Designing a minibinder for an archaeal winged helix-turn-helix regulator

The surface this binder covers spans helices and neighbouring strands of a winged helix-turn-helix transcriptional regulator from a Candidatus Bathyarchaeota archaeon. It mixes nonpolar side chains with charged ones.

Target sequence: MMGKIGEIEPEELRLTEVFRALGEVKRFLIFKNLRVGPCYADELVELLGISRPALGKHMRVLIDAGLARLKYTIEDGKTKARLELTDISSKMATLVDEMVSGIIKDILSREKTLKAELVEAEIQYVSTKATLESLEKKHKEGSISEEEYVRLRTLYEGQLKRLSDKLTKLQHLITV

Starting binder, 73 residues: SEIYEDLAELLNYFYPTDDYGIELMFDLNSDDLDEEDLLKIVEKFVKALEEHDEDEEVAEAFKAFVKKFRSEN

This is the structural model for those sequences.
Amino acid sequence: MMGKIGEIEPEELRLTEVFRALGEVKRFLIFKNLRVGPCYADELVELLGISRPALGKHMRVLIDAGLARLKYTIEDGKTKARLELTDISSKMATLVDEMVSGIIKDILSREKTLKAELVEAEIQYVSTKATLESLEKKHKEGSISEEEYVRLRTLYEGQLKRLSDKLTKLQHLITV
Amino acid sequence: SEIYEDLAELLNYFYPTDDYGIELMFDLNSDDLDEEDLLKIVEKFVKALEEHDEDEEVAEAFKAFVKKFRSEN
């Protein structure tokens, strides 16, 4: 469907192409290794575990985005070709590091914290439910007064309600 | 050797955007290429350029490269 493209600047449009090029795991790995130095096709094939034609497609996407280029040199008396970062893209590599160390790390830390809270709440829910079952058994056996039974049942049912609400909230907060 | 140096210079000069460089890269990175194998690869590449009637300046430069090194044998 051809919709209206909003107000996007040419620089922003180019940025979307750069993000698309790096938004695939294999191409991100290529980019990451190019920061260490130029790479041969054979090194990248081995790194990624893909065919040479598939590598060629990934390389073309990176080259078309302006992130990489081929360079031909003399090595051991032979002409060799290596993929390397463009000069402009070296600055992008630094920005990627800052995003990972700051923004992405914070996102992952929050996810880890929320998942730990979910597990703890689940354990408390199961434990409280088991305690309530034990209380019902004591009531049937007549080993607890009616007054104390009602008090404790009310307490534990309130705890279960709070834990159920907490579990629902935590499950909503956690992304898949 | 001079053949490898001349080839690298031509490739760097003509393929800063890598329109055809990826195809050559896979052939050039073979471990056991001798000069004759190299010349055959370049000749095949020139043929492809001529068949598409594109990049005449490139095709002529690589043809001159092949002629130079075949005439020296």

Nothing here is measured: every structure and outcome is a computed prediction. Each mutant is made from, and compared with, the template, meaning the best design so far. Residues belong to the binder unless marked as the target's.

The first mutant changes Met25 to Arg, Leu28 to Asn and Leu33 to Thr. In the second helix, Met25 rests against target Ala41, Met59, Leu70 and Ala81, and Leu28 against target Tyr72; the loop residue Leu33 grazes target Lys78. If built, would this mutant bind better than the template?

Result: Probably not; it is predicted to fall short, and it has no reliable placement on the target. A charge in the nonpolar surroundings of Met25 is a plausible cause, though the three effects cannot be separated.

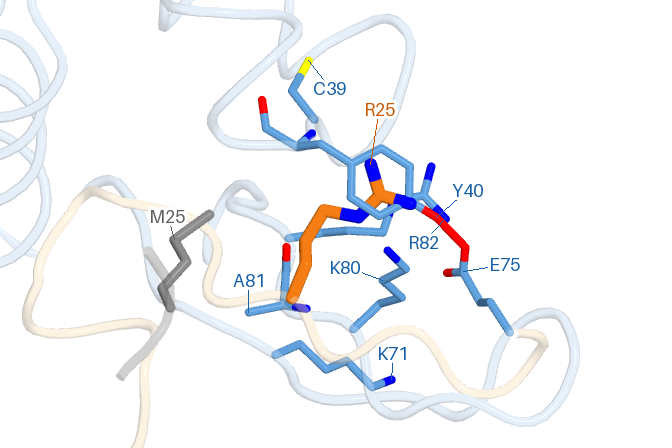
Met25 to Arg, overlaid on the template's pose near target Tyr40, Lys80 and Ala81, with the old side chain gray, the new one orange and target residues blue. Throughout, dashed lines are the polar contacts of just the one model drawn; the text goes by what most predictions agree on, which may be fewer bonds.

Phe26, in the second helix, lies against target Ala41, Arg52 and Gly56. Is binding weaker or stronger with Phe26 to Trp?

Result: Stronger, by prediction, and this mutant becomes the template. Trp26 meets target Ala41, Val45, Arg52 and Leu55, so its larger ring probably covers these helices more fully. Elsewhere, Met25 reaches target Tyr72 and Asn29 hydrogen-bonds to target Asp42, while Tyr4, Ile22 and Leu28 lose some packing.

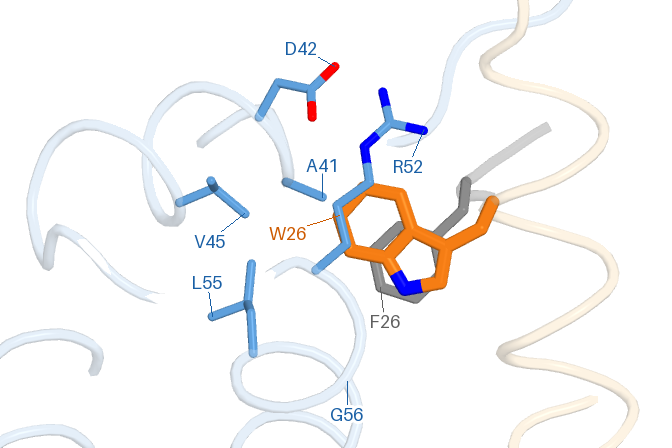
Phe26 to Trp among target Ala41, Val45, Arg52 and Leu55.

Met25 now touches target Ala41, Met59, Leu70, Tyr72 and Ala81. Which word fits binding after Met25 to Phe, stronger or weaker?

Result: Much weaker in the prediction, with no trustworthy bound arrangement. Being nonpolar is apparently not enough: this site may need a flexible, uncharged chain, which neither phenylalanine nor arginine supplies.

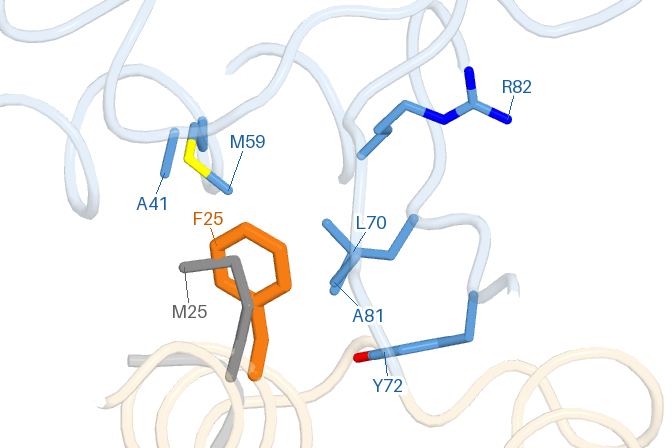
Met25 to Phe among target Ala41, Met59, Leu70 and Ala81.

Take Glu5 to Tyr, Asn12 to Val and Asp18 to Glu together. In the first helix, Glu5 touches target Ile74, while Asn12 lies against target Tyr72 and hydrogen-bonds to its backbone. Asp18, in a loop, brushes target Arg60. What happens to the interaction?

Result: It is predicted to loosen greatly, leaving the binder's position uncertain. Valine's side chain cannot hydrogen-bond, which may matter, but this mutant alone singles out no replacement.

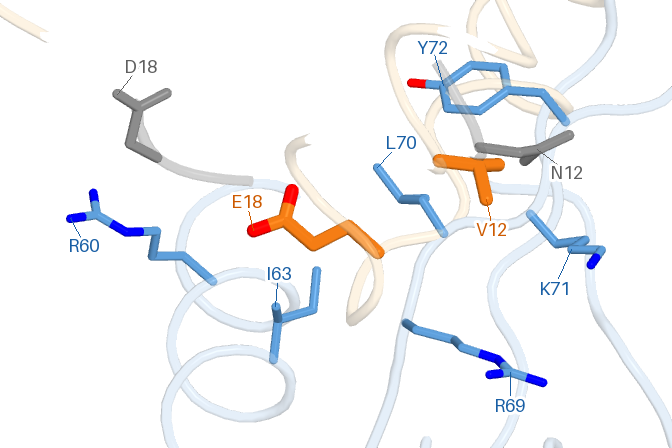
Asn12 to Val and Asp18 to Glu, overlaid on the template's pose near target Arg60, Lys71 and Tyr72.

Consider Leu7 to Pro, Asp19 to Ser and Met25 to Pro. Leu7, in the first helix, skims target Thr79. In the second, Asp19 forms a salt bridge with target Arg60, and Met25 occupies the patch around target Met59. Would you expect these replacements to destabilise the complex?

Result: Yes, severe destabilisation is predicted, and no dependable complex emerges. Proline tends to break helices and serine cannot keep a salt bridge, so any of the three could contribute.

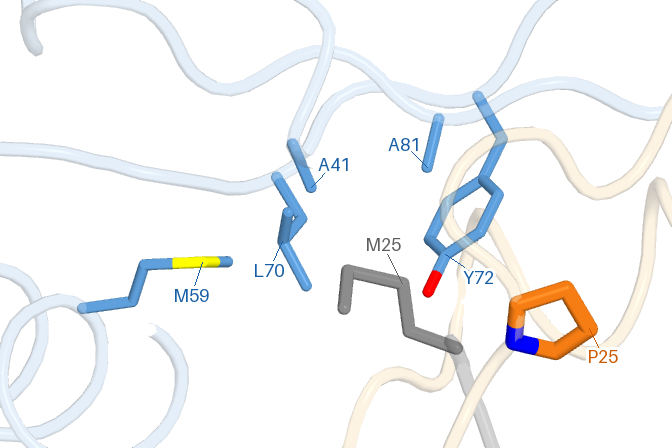
Met25 to Pro, overlaid on the template's pose near target Ala41, Met59 and Leu70.

Leu11, in the first helix, leans on target Tyr72. Should you worry about what Leu11 to Gln does to binding?

Result: Yes, binding is predicted to worsen sharply, and the binder cannot be placed with confidence. A polar amide probably makes a poor neighbour for this part of the aromatic ring.

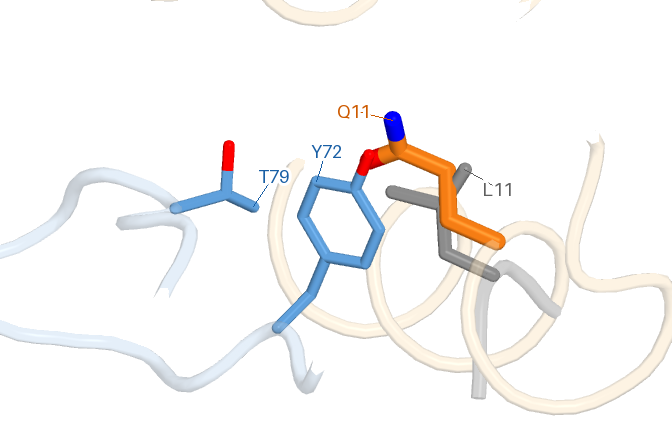
Leu11 to Gln beside target Tyr72 and Thr79.

Another mutant combines Glu5 to Asp, Ala8 to Ile and Asp18 to Glu. In the first helix, Glu5 meets target Ile74 and Ala8 meets target Tyr72 and Ile74; Asp18 just reaches target Arg60 from its loop. Would this mutant outdo the template at binding?

Result: Probably not; it is predicted to fall far short, without a settled position on the target. Branched isoleucine may crowd the space alanine occupies, although the acidic replacements could share the blame.

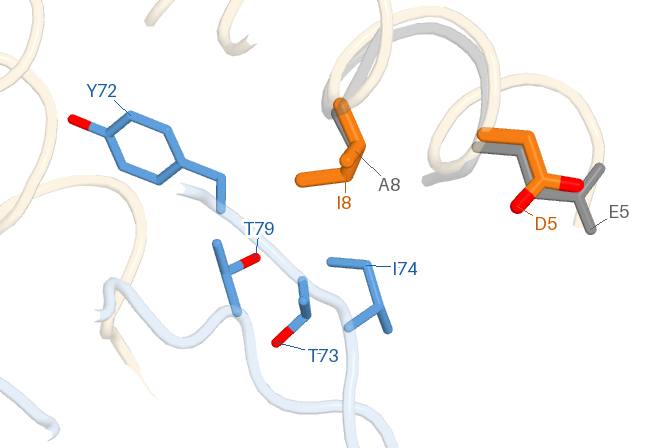
Ala8 to Ile and Glu5 to Asp near target Tyr72, Ile74 and Thr79.

Now take Asn12 to Val alone, at the first-helix position that touches target Tyr72 and hydrogen-bonds to its backbone. Is binding weaker or stronger?

Result: Far weaker, as computed, with no credible bound structure. This replacement is therefore damaging by itself. The lost hydrogen bond is a likely reason, perhaps compounded by valine's modest tendency to form helices.

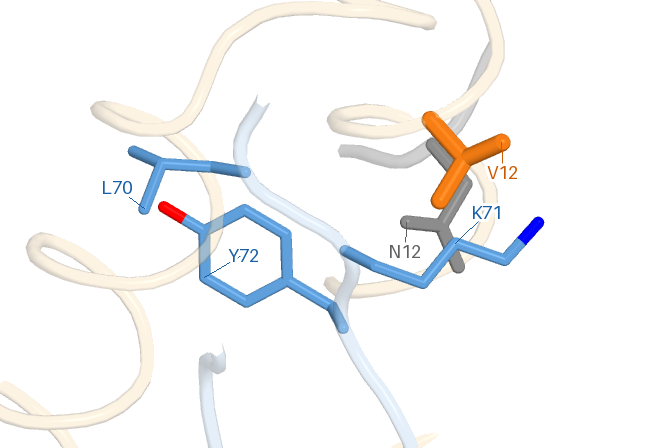
Asn12 to Val, overlaid on the template's pose beside target Leu70, Lys71 and Tyr72.

Leu28, in the second helix, makes only glancing contact with target Thr79. Which describes binding after Leu28 to Glu, stronger or weaker?

Result: Weaker, by a large predicted margin, and the binding arrangement is unresolved. So faint a contact does not explain the loss. Both mutants that make this position polar fare badly, so leucine may support local packing.

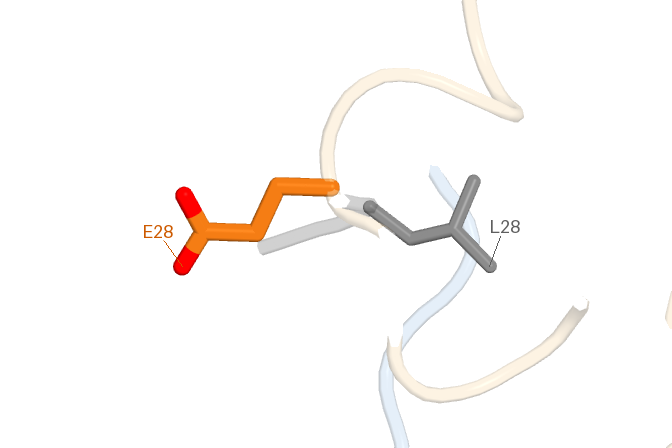
Leu28 to Glu, with no target residue near enough to draw.

Return to Leu11, which rests on target Tyr72 from the first helix. What does Leu11 to Ala do to the interaction?

Result: It tightens the modelled interaction, and the mutant becomes the template. Ala11 still touches target Tyr72. Tyr4 gains a hydrogen bond to target Lys78, Leu7 settles on target Thr79, and Ile22 regains target Arg60. In exchange, Tyr4, Met25 and Asn29 lose their contacts with target Gly77, Tyr72 and Asp42, respectively. A small nonpolar side chain may let the helix seat better, without glutamine's polarity.

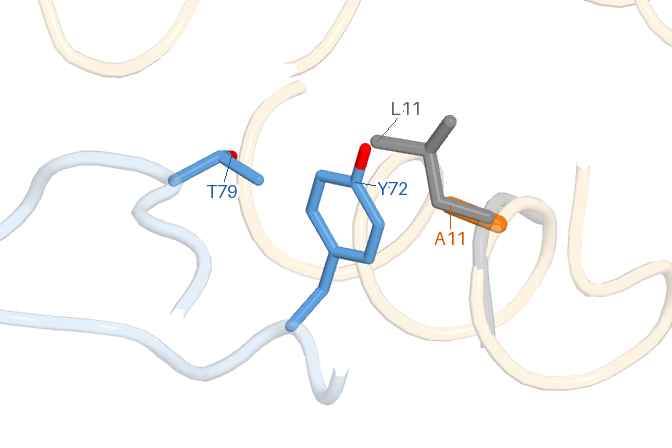
Leu11 to Ala beside target Tyr72 and Thr79.

Next come Tyr4 to Asn, Asp18 to Gly and Leu38 to Val. Tyr4, in the first helix, touches and hydrogen-bonds to target Lys78, and its backbone bonds to target Thr79. Asp18 in the loop and Leu38 in the third helix graze target Arg60 and Thr79, respectively. Would you expect a less stable complex?

Result: No, it is predicted to be more stable, and all three replacements enter the template. Asn4 nestles against target Gly77, Lys78 and Thr79, hydrogen-bonding to that glycine and threonine. Gly18 still grazes target Arg60, and Val38 has no lasting target contact. Leu28 gains a backbone hydrogen bond to target Lys80, while Trp26 loses a contact with target Asp42. The compact amide of Asn4 may suit this turn of the target, but its contribution is not isolated.

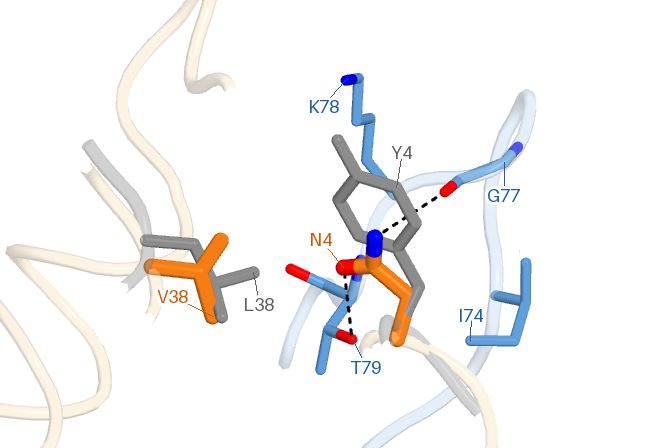
Tyr4 to Asn and Leu38 to Val near target Gly77, Lys78 and Thr79.

Ile22, in the second helix, covers target Gly56, Met59 and Arg60. Is Ile22 to Lys cause for concern?

Result: Yes, predicted binding is far worse. Lys22 keeps only target Gly56, and Asn4 and Glu5 lose their packing against target Gly77 and Ile74. Lysine probably sacrifices a nonpolar fit while bringing positive charge close to target Arg60.

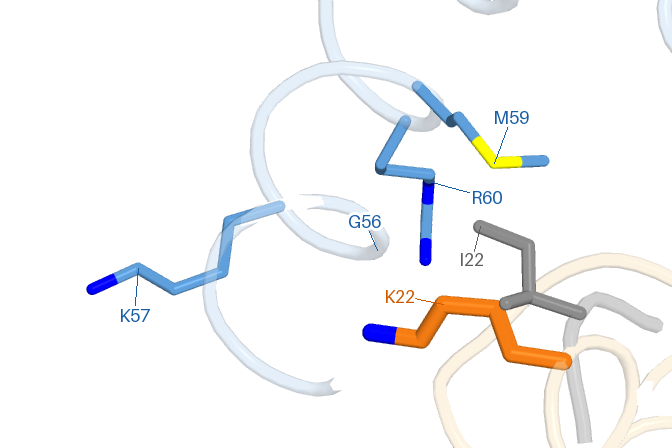
Ile22 to Lys near target Gly56, Met59 and Arg60.

Try Ala11 to Val, Gly18 to Ala and Leu24 to Val. Ala11 sits against target Tyr72, which Leu24 brushes from the second helix, and the loop's Gly18 skims target Arg60. If made, would this mutant beat the template?

Result: Probably not; its computed binding falls far short, with no convincing placement. Valine may fit position 11 less well than alanine, or the loop may need glycine's flexibility, but the three effects are entangled.

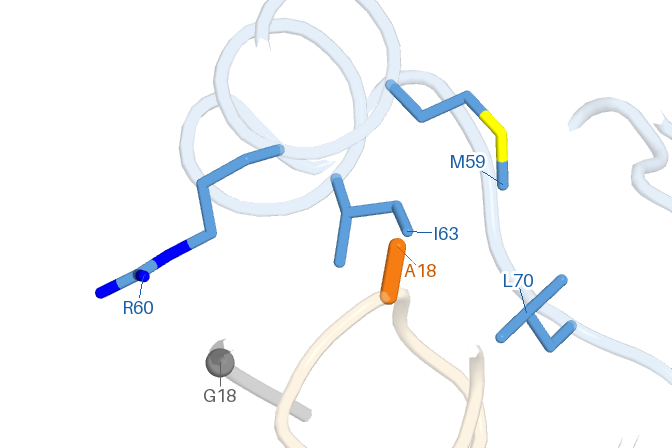
Gly18 to Ala, overlaid on the template's pose near target Met59, Arg60 and Ile63.

Pro16 lies in a loop and has no consistent contact with the target. Is binding weaker or stronger with Pro16 to Val?

Result: Neither, by prediction, so the template stays. Val16 lightly touches target Leu70 and Tyr72, probably too lightly to matter.

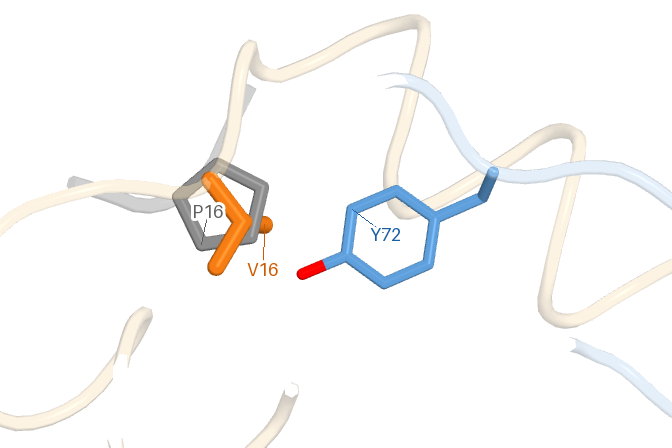
Pro16 to Val near target Tyr72.

Asp32, in another loop, also lacks a regular partner on the target. Would you call binding stronger or weaker after Asp32 to Gly?

Result: Neither; predicted binding is about equal, and the template is kept. Gly32 has no regular partner either, suggesting that the interface does not rely on this side chain.

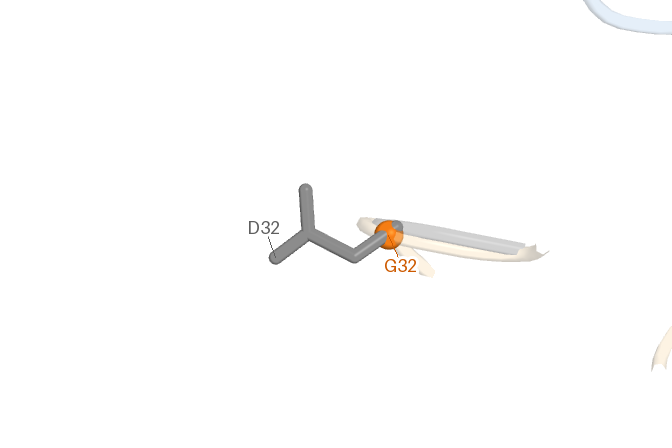
Asp32 to Gly, with no target residue close enough to show.

Asn73 ends the binder chain and makes no sustained target contact. What does Asn73 to Gln do to the interaction?

Result: Nothing notable; the modelled interaction holds, and the template is unchanged. Gln73 likewise stays out of the interface, which probably explains the indifference.

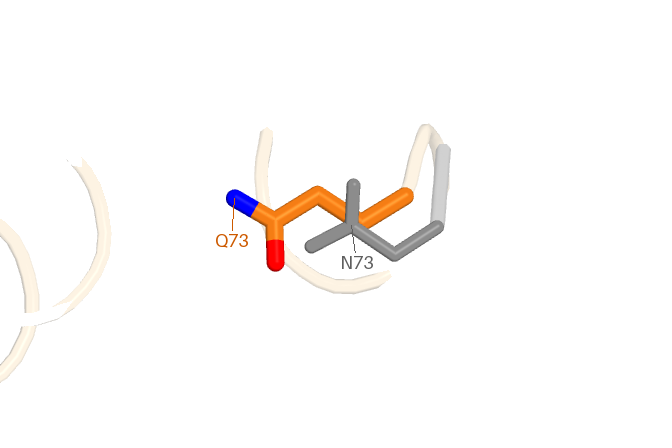
Asn73 to Gln, with no target residue within drawing range.

Asn29, in the second helix, hydrogen-bonds through its backbone to target Lys80 and through its side chain to the backbone of target Ala81. Would you expect Asn29 to Ala to destabilise the complex?

Result: Yes, the complex is predicted to be less stable. Ala29 keeps the bond to target Lys80 but loses the one to target Ala81, the likely cause. A new contact between Ala8 and target Ile74 does not compensate.

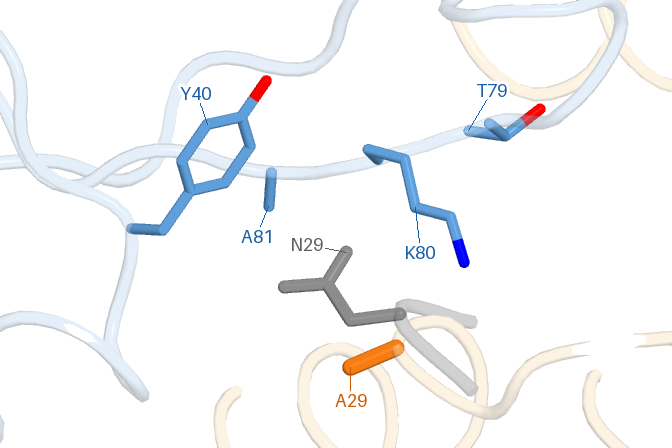
Asn29 to Ala near target Tyr40, Lys80 and Ala81.

The loop residue Leu33 makes a backbone hydrogen bond to target Lys78. Should Leu33 to Asn worry you?

Result: No, it seems to leave predicted binding alone, and the template stands. Asn33 keeps the bond, presumably because it needs no particular side chain. Asn4 and Glu5 lose packing against target Gly77 and Ile74 at no evident cost.

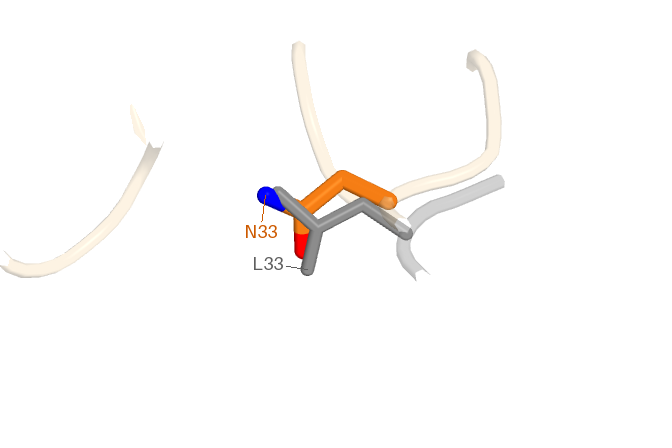
Leu33 to Asn, with no target residue near enough to appear.

The best design overall carries Tyr4 to Asn, Leu11 to Ala, Asp18 to Gly, Phe26 to Trp and Leu38 to Val. It is predicted to bind far better than the starting binder, with a confidently modelled interface.

Final sequence: SEINEDLAELANYFYPTGDYGIELMWDLNSDDLDEEDVLKIVEKFVKALEEHDEDEEVAEAFKAFVKKFRSEN

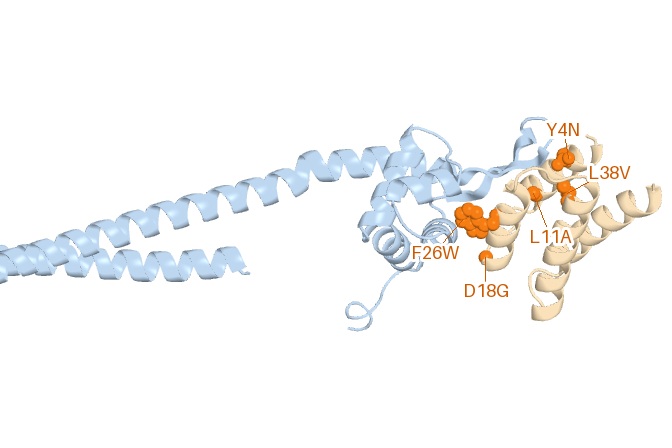
The whole final complex, with the target pale blue, the binder pale orange and side chains that differ from the start as orange spheres.

Against the target's helices, the predictions favor nonpolar side chains of particular shapes: isoleucine at 22 over target Gly56, Met59 and Arg60, flexible methionine at 25 among target Ala41, Met59, Leu70 and Ala81, and broad tryptophan at 26 against target Arg52 and Leu55. Beside target Tyr72 they favor alanine at 11, leucine at 28 and, less certainly, alanine at 8.

Along the target's strands, they favor amides that hydrogen-bond to backbone: Asn12 to target Tyr72, Asn29 to target Ala81 and possibly Asn4, tested only in combination, to target Gly77 and Thr79. Positions 16, 32, 33 and 73 tolerate the replacements tried. The predictions argue against lysine at 22, glutamate at 28, glutamine at 11, phenylalanine at 25 and removing the amide at 12 or 29. On the weaker evidence of combined replacements, they also discourage a charge at 25 and prolines within the contacting helices.